# Shaping a Minibinder Against a Bacterial Phosphohydrolase

We begin with a 72-residue minibinder that lays two helices and their connecting loop against a bacterial phosphohydrolase.

Target sequence: MESWILTSTGRKFCPFSPDMDAVAIEDIAHSLSMQCRYNGHCRVFYSVAEHSVRVSRILPDEYALWGLLHDAAEAYLSDMPRPVKYQLTAFLEYEDALLKQLAAHFGLSWPMPDAVKEADDILLVTELRDIMPPSPRLKEFGVEPLEERIVETLLPQEAKALFLERFGELAG

Starting binder: GAAARAEALFYRSARQLRRMVRREPRRGLRVSGSVLRLNLKIMAKHVEESGSPEAARELERFTVDIRAEVAQ

Modelled complex:
């Protein structure tokens, strides 16, 4: 029996037999805006969508769409914390396979450019500084955070709107 | 070909980074050491892929100029 997820626009997405015709940027933006990063342990709500916009903004235009969509698979698989996810080999393989299909769907190169991973790490250390409880692990990343602080974060509806606006700018 | 495309990407990336340094403090992004380092690294990769000695000289000059500008 094939299981499926009902998306916010009413589409059926089958995680174990994905059909790119069931993929819509509106569903991705909606889902990512409703998901709080760090499994909700940050001090304020901070969505995957807001994170994605911020990553896109520190990259040059050639990589900015990849930055915006680097976590797009999480719209269908959830934002699983790295310590949990990295112990689940089958999940990692499936997540990577889904991201590859989404990348092709949106016209992105494969594999994900190293520059996008570096931008993601810059945002990670910035987020650890600004929205997580203090942690000695900040120094382990070997990456400097942004000078600008994350002072206010967006509500889900605001993050969704900003994500879609950014997508329109980058995808044309 | 690919070398010419890489050279074009270098010059485009340089223009974009210069704009970010000069115009973006009010959009919630401020160019920092990490953003500057990331973008210069991307530009260096494009120069390497281009094989262009002219682009390599431009990258060296651009790096000095942009770091001085950010330090202000």
């Amino acid at each position: 029996m094939e299981s499926w997820i009902l998306t916010s626009t009413g589409r059926k997405f089958c995680p174990f037999s994905p059909d790119m015709d069931a993929v819509a940027i509106e569903d991705i933006a909606h889902s990512l805006s409703m998901q709080c990063r760090y499994n909700g342990h940050c001090r304020v709500f901070y969505s995957v969508a807001e994170h994605s916009v911020r990553v896109s903004r520190i990259l040059p235009d050639e990589y900015a769409l990849w930055g915006l969509l680097h976590d797009a698979a999480e719209a269908y698989l959830s934002d699983m914390p790295r310590p949990v996810k990295y112990q689940l080999t089958a999940f990692l393989e499936y997540e990577d396979a889904l991201l590859k299909q989404l990348a092709a769907h949106f016209g992105l190169s494969w594999p994900m450019p190293d520059a996008v991973k570096e931008a993601d790490d810059i945002l990670l250390v910035t987020e650890l500084r600004d929205i997580m409880p203090p942690s000695p692990r900040l120094k382990e990343f070997g990456v400097e955070p942004l000078e600008e602080r994350i002072v206010e974060t967006l509500l889900p509806q605001e993050a969704k709107a900003l994500f879609l606006e950014r997508f329109g700018e980058l995808a044309g | 070909g690919a070398a010419a495309r890489a050279e074009a990407l270098f010059y485009r990336s340089a223009r974009q980074l210069r704009r970010m340094v000069r115009r973006e403090p009010r959009r919630g992004l401020r160019v920092s050491g990490s953003v500057l380092r990331l973008n210069l690294k991307i530009m260096a990769k494009h120069v390497e892929e281009s094989g262009s000695p002219e682009a390599a000289r431009e990258l060296e000059r651009f790096t000095v100029d942009i770091r001085a500008e950010v330090a202000q």

The binder's first helix meets the target's Asp61 and Glu62. Its loop runs past the target's Glu147 and Glu148, and its second helix crosses a surface that includes Ile58, Pro60, Tyr63 and Ile122. Every structure and binding effect we discuss comes from computation, not experiment.

Each variant carries substitutions in the binder and is compared with the best design so far, which we call the template.

## 1. His46Arg

When His46Arg is modeled, the complex is destabilized. Histidine, on the second helix, hydrogen-bonds to the target's Glu62. Arginine makes a salt bridge there and a hydrogen bond to the target's Tyr63. But binder Ser13 loses its own bond to Glu62, and binder Leu29 leaves the target's Ile58, which may outweigh the gain.

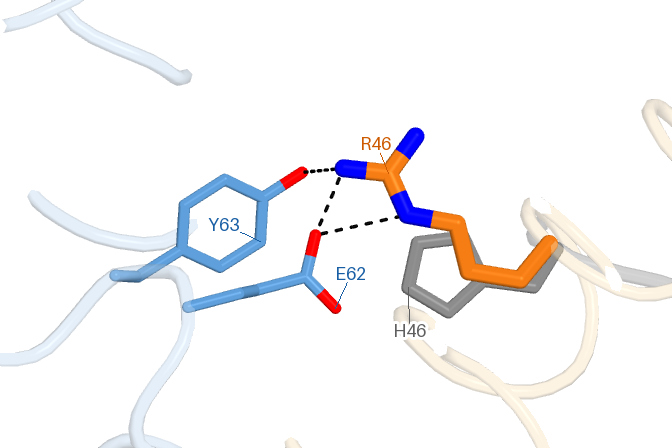
His46Arg beside the target's Glu62 and Tyr63, with the old side chain gray, the new one orange and target residues blue. Only one of the repeated predictions is pictured each time, with dashes for its possible hydrogen bonds; only those that persist from model to model count as bonds in the text.

## 2. Asn39Trp

Grafting Asn39Trp onto the template greatly improves its predicted grip. Asparagine, on the second helix, hydrogen-bonds to the backbone of the target's Ile58. Tryptophan keeps that bond and also lies against Ile58, Leu59 and Pro60. Its indole probably suits this spot because it combines a hydrogen-bond donor with a broad nonpolar face. This variant becomes the template.

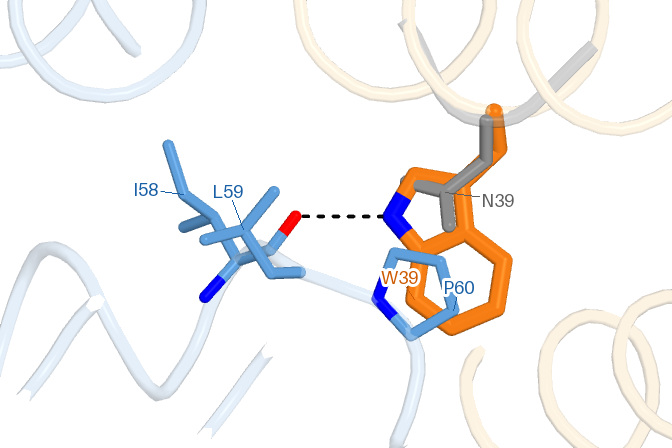
Asn39Trp with the target's Ile58, Leu59 and Pro60.

## 3. His46Arg with Trp39 present

The His46Arg variant's predicted binding now parallels the template's. Arginine again engages the target's Glu62 and Tyr63, while binder Ser13 gives up Glu62 and binder Lys41 no longer rests against the target's Glu118. Gains and losses seem to cancel, and we keep His46.

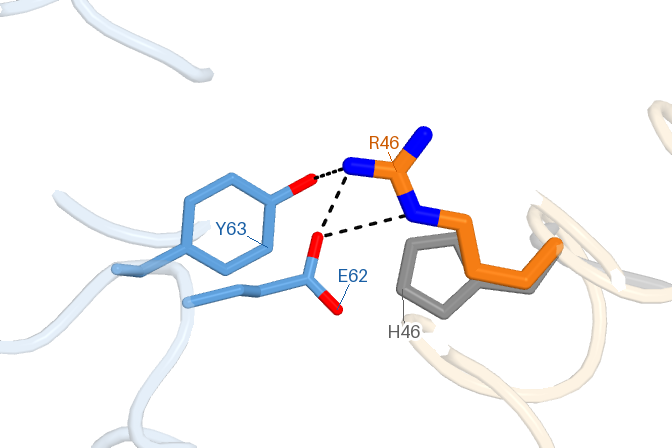
His46Arg with the target's Glu62 and Tyr63.

## 4. Ala2Glu, Arg37Gln and His46Arg

When these three are modeled together, the complex is about as stable as before. Binder position 2 has no lasting contact either way, and Arg46 finds its usual partners. Gln37 gives up arginine's salt bridge to the target's Glu144, and binder Leu38 leaves the target's Ile122. That bridge may be dispensable, though other changes could mask its loss. The template stands.

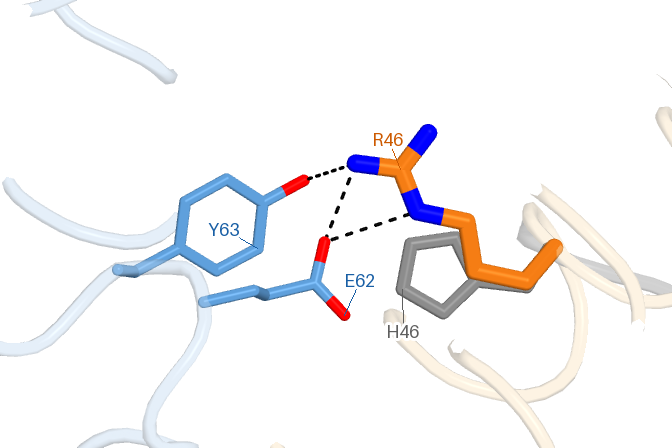
His46Arg, one of this variant's substitutions, near the target's Glu62 and Tyr63.

## 5. Trp39Met

Introducing Trp39Met sharply loosens the predicted grip. Of tryptophan's target partners, methionine keeps only Pro60, and it cannot donate the hydrogen bond to Ile58. Contacts elsewhere shift both ways, but the likely lesson is that a flexible nonpolar chain cannot replace the indole. We keep Trp39.

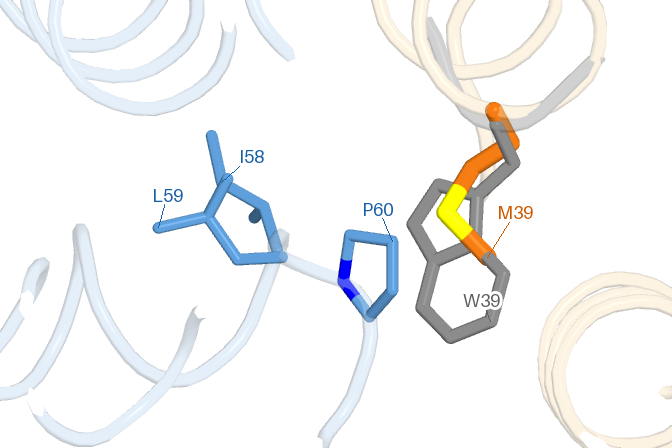
Trp39Met with the target's Ile58, Leu59 and Pro60.

## 6. Ser13Val, Gln16Leu and Ile42Phe

This variant is predicted to underperform the template by a wide margin. It yields no reliable placement on the target, so we cannot read its contacts. Valine and leucine remove the first-helix groups that hydrogen-bonded to the target's Glu62 and Asp61. Phenylalanine adds bulk where isoleucine fitted against the target's Pro60, Tyr63 and Ala115. Any of these could be responsible, and we keep none.

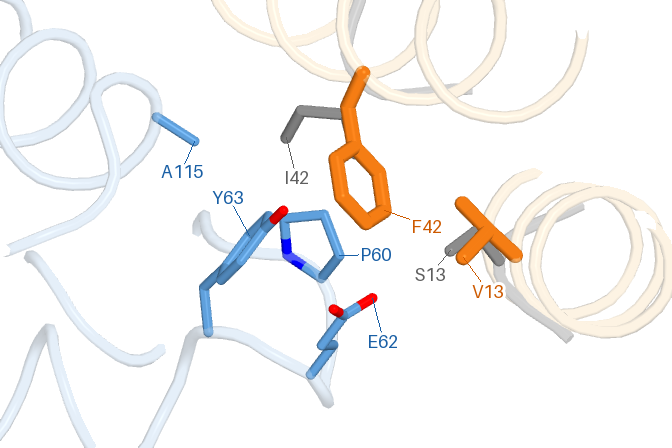
Ile42Phe and Ser13Val, with the target's Pro60, Glu62, Tyr63 and Ala115.

## 7. Gly1Ser

When Gly1Ser is modeled, the complex is essentially unaffected. Neither residue at the binder's N-terminus holds a contact with the target, so the added hydroxyl apparently has little to offer. The template stays.

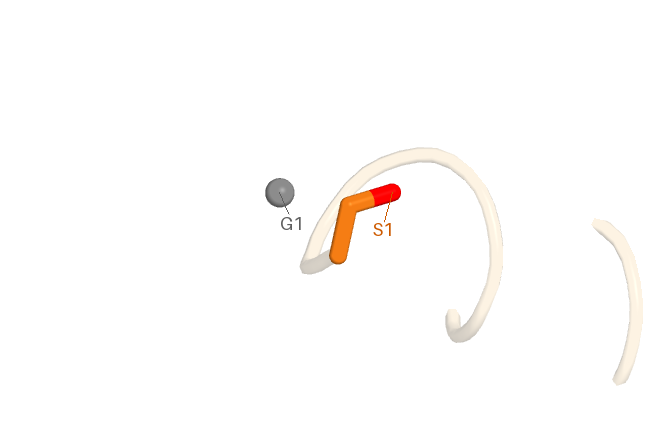
Gly1Ser, with no target residue near enough to draw.

## 8. Ile42Ala

Putting Ile42Ala into the template loosens its predicted grip. Isoleucine, on the second helix, nestles against the target's Pro60, Tyr63 and Ala115, whereas alanine only grazes Pro60 and Tyr63. Nearby contacts rearrange, but in this setting they apparently fail to replace the lost nonpolar surface. We keep Ile42.

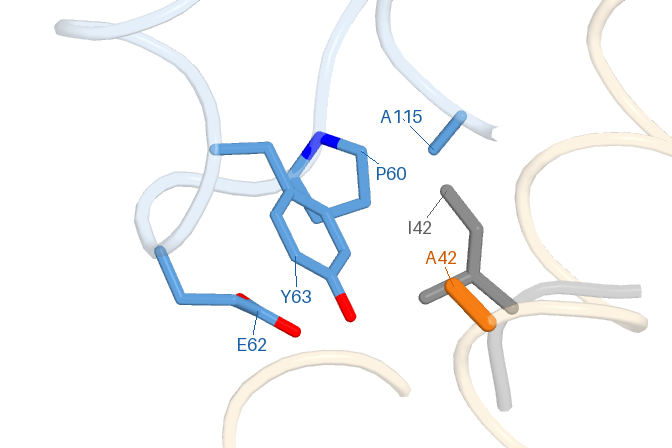
Ile42Ala with the target's Pro60, Glu62, Tyr63 and Ala115.

## 9. Gln16Trp, Arg30Ala and Val35Thr

Predicted binding for this variant falls far below the template's. Trp16 loses glutamine's hydrogen bonds to the target's Asp61. Ala30, in the loop, loses arginine's salt bridge to the target's Glu147 and its contact with Glu148. Thr35 only brushes the target's Ile58, where valine sat snugly. With all three segments disturbed, we cannot apportion the loss, and the template stands.

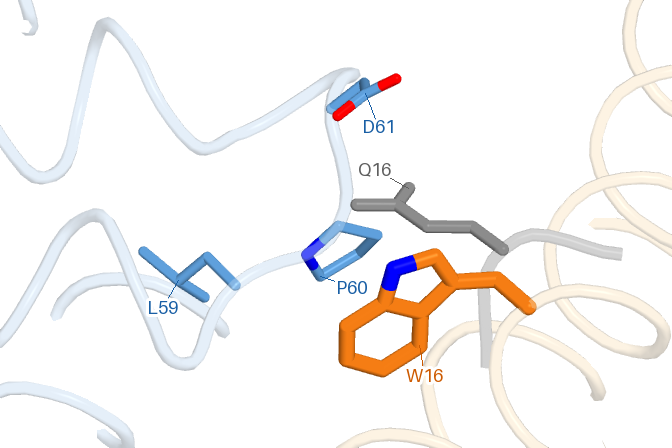
Gln16Trp near the target's Leu59, Pro60 and Asp61.

## 10. Gly28Tyr

Modeling Gly28Tyr gives a less stable complex. Both residues merely skim the target's Glu148, so the contacts do not explain the result. Perhaps the binder's loop needs glycine's backbone freedom. We keep Gly28.

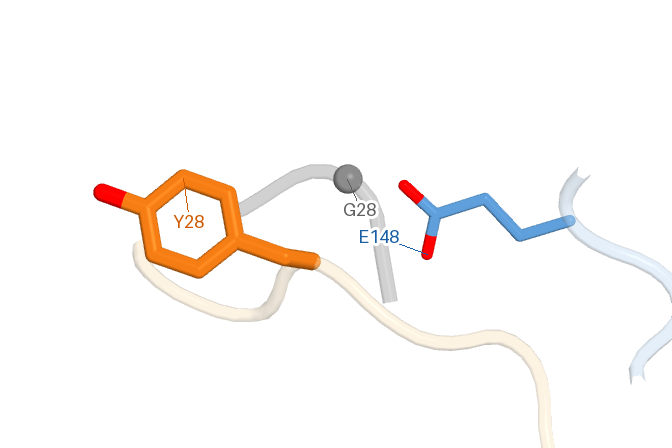
Gly28Tyr beside the target's Glu148.

## 11. Arg37Lys

Grafting Arg37Lys onto the template leaves its predicted grip about the same. Lysine retains the positive charge but not the salt bridge to the target's Glu144, while binder Ser32 gains a hydrogen bond to the target's Glu147. As in variant 4, the bridge looks dispensable. The template is unchanged.

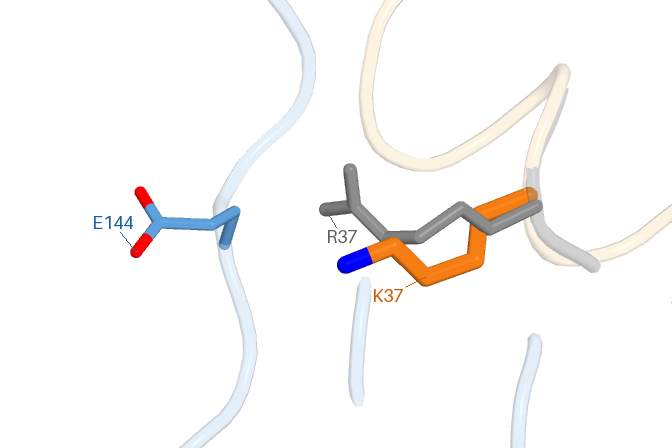
Arg37Lys with the target's Glu144.

## 12. Ser13Asn, Trp39Asn and Ile42Ala

This combination is predicted to underperform the template badly. Asn13 preserves the hydrogen bond to the target's Glu62. Asn39 still bonds to the target's Ile58 backbone and touches Pro60, but lacks the ring's wider coverage, and Ala42 makes only glancing contacts. Shrinking both second-helix residues is the likely cause, given variants 2 and 8. We discard the set.

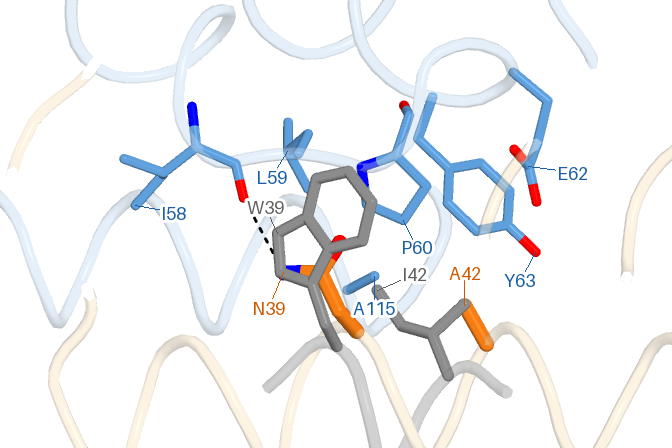
Trp39Asn and Ile42Ala with the target's Ile58, Leu59, Pro60, Glu62, Tyr63 and Ala115.

## 13. Pro25Ala, Ile42Ala and His46Arg

When these three are modeled together, the complex is greatly stabilized. Position 25, at the end of the first helix, has no lasting target contact before or after. Ala42 just grazes the target's Tyr63, and Arg46 engages Glu62 and Tyr63. Binder Arg27 gains a salt bridge to the target's Glu148, and binder Leu29 settles against Glu147 and Glu148, although binder Ser13, Arg30 and Ser32 lose contacts.

On this same template, Ile42Ala alone was unfavorable and His46Arg was neutral. Removing proline may let the nearby loop reseat, or alanine may make room for arginine. Pro25Ala has not been tested alone, so the credit belongs to the set, which becomes the template.

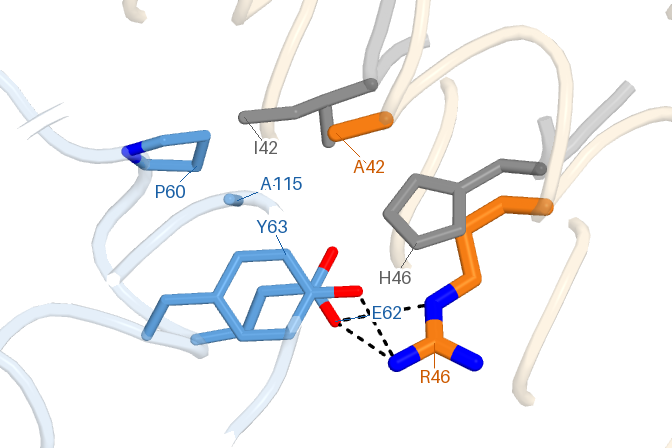
Ile42Ala and His46Arg with the target's Pro60, Glu62, Tyr63 and Ala115.

## 14. Ser32Thr

The Ser32Thr variant roughly matches the template in predicted binding. Serine, in the loop, only skims the target. Threonine, with its extra methyl group, rests against the target's Glu144 and Leu146, and binder Ser34 adds hydrogen bonding to Glu144. More contact does not guarantee a better prediction, and we keep Ser32.

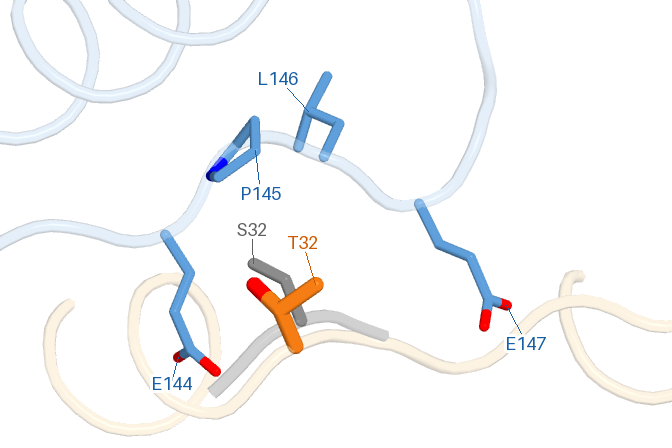
Ser32Thr with the target's Glu144, Pro145, Leu146 and Glu147.

## 15. Ser13Arg, Glu24Ile and Arg30Ser

When these substitutions are modeled, the complex is strongly destabilized. Arg13 reaches the target's Pro60 and Asp61 and forms a salt bridge with Glu62, while Ile24 removes a negative charge near the target's Glu148. Both sound helpful. However, Ser30 loses the backbone hydrogen bond to the target's Glu147, binder Leu9 leaves Glu62, and binder Gln16 loses part of its hold on Asp61. The arginine may crowd the first helix, but no substitution is isolated here. The template stands.

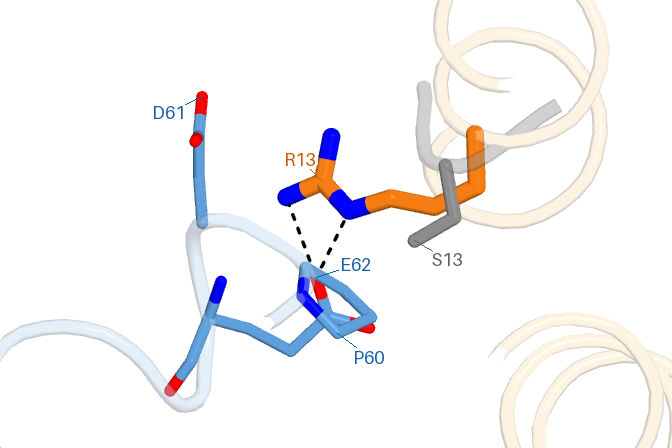
Ser13Arg with the target's Pro60, Asp61 and Glu62.

## What this target wants

The best design is variant 13, carrying Pro25Ala, Asn39Trp, Ile42Ala and His46Arg. Its interface is confidently modeled, and its predicted binding is far better than the starting design's.

Final binder: GAAARAEALFYRSARQLRRMVRREARRGLRVSGSVLRLWLKAMAKRVEESGSPEAARELERFTVDIRAEVAQ

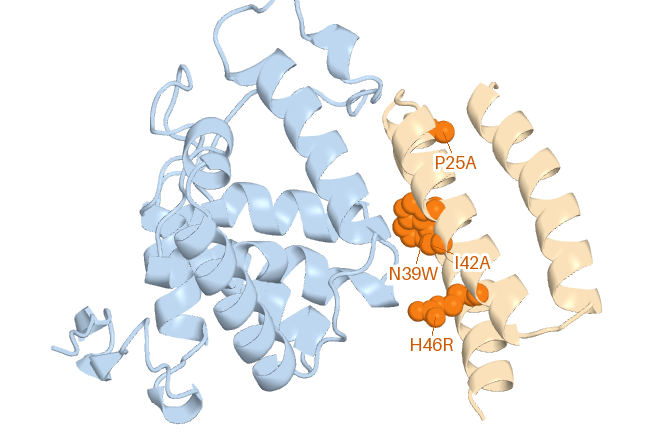
The final complex, with the target pale blue, the binder pale orange and side chains that differ from the start as orange spheres.

Most clearly, the predictions favor tryptophan at binder position 39, covering the target's Ile58, Leu59 and Pro60 while hydrogen-bonding to the backbone. Beside it, the binder's nonpolar Val35 meets the target's Ile122, and its Leu38 meets Leu59, Ala115 and Ala119.

Around this center, the favored design answers the target's acidic residues with donors and positive charges. From binder to target, Gln16 pairs with Asp61, Arg46 with Glu62, Lys41 with Glu118, and Arg27 with Glu148. Binder Leu9 and Leu29 add nonpolar contact at the edges, while the backbone of binder Arg30 holds the target's Glu147, and binder Gly33 and Ser34 hold Glu144. Ala25, Ala42 and Arg46 are favored as a package.

The predictions argue against methionine or asparagine at binder position 39, tyrosine at 28, and trimming Ile42 on its own. They also suggest caution in replacing Gln16 or Arg30, although those changed only alongside other residues. Finally, an added salt bridge is no assurance of better predicted binding, especially when neighboring contacts give way.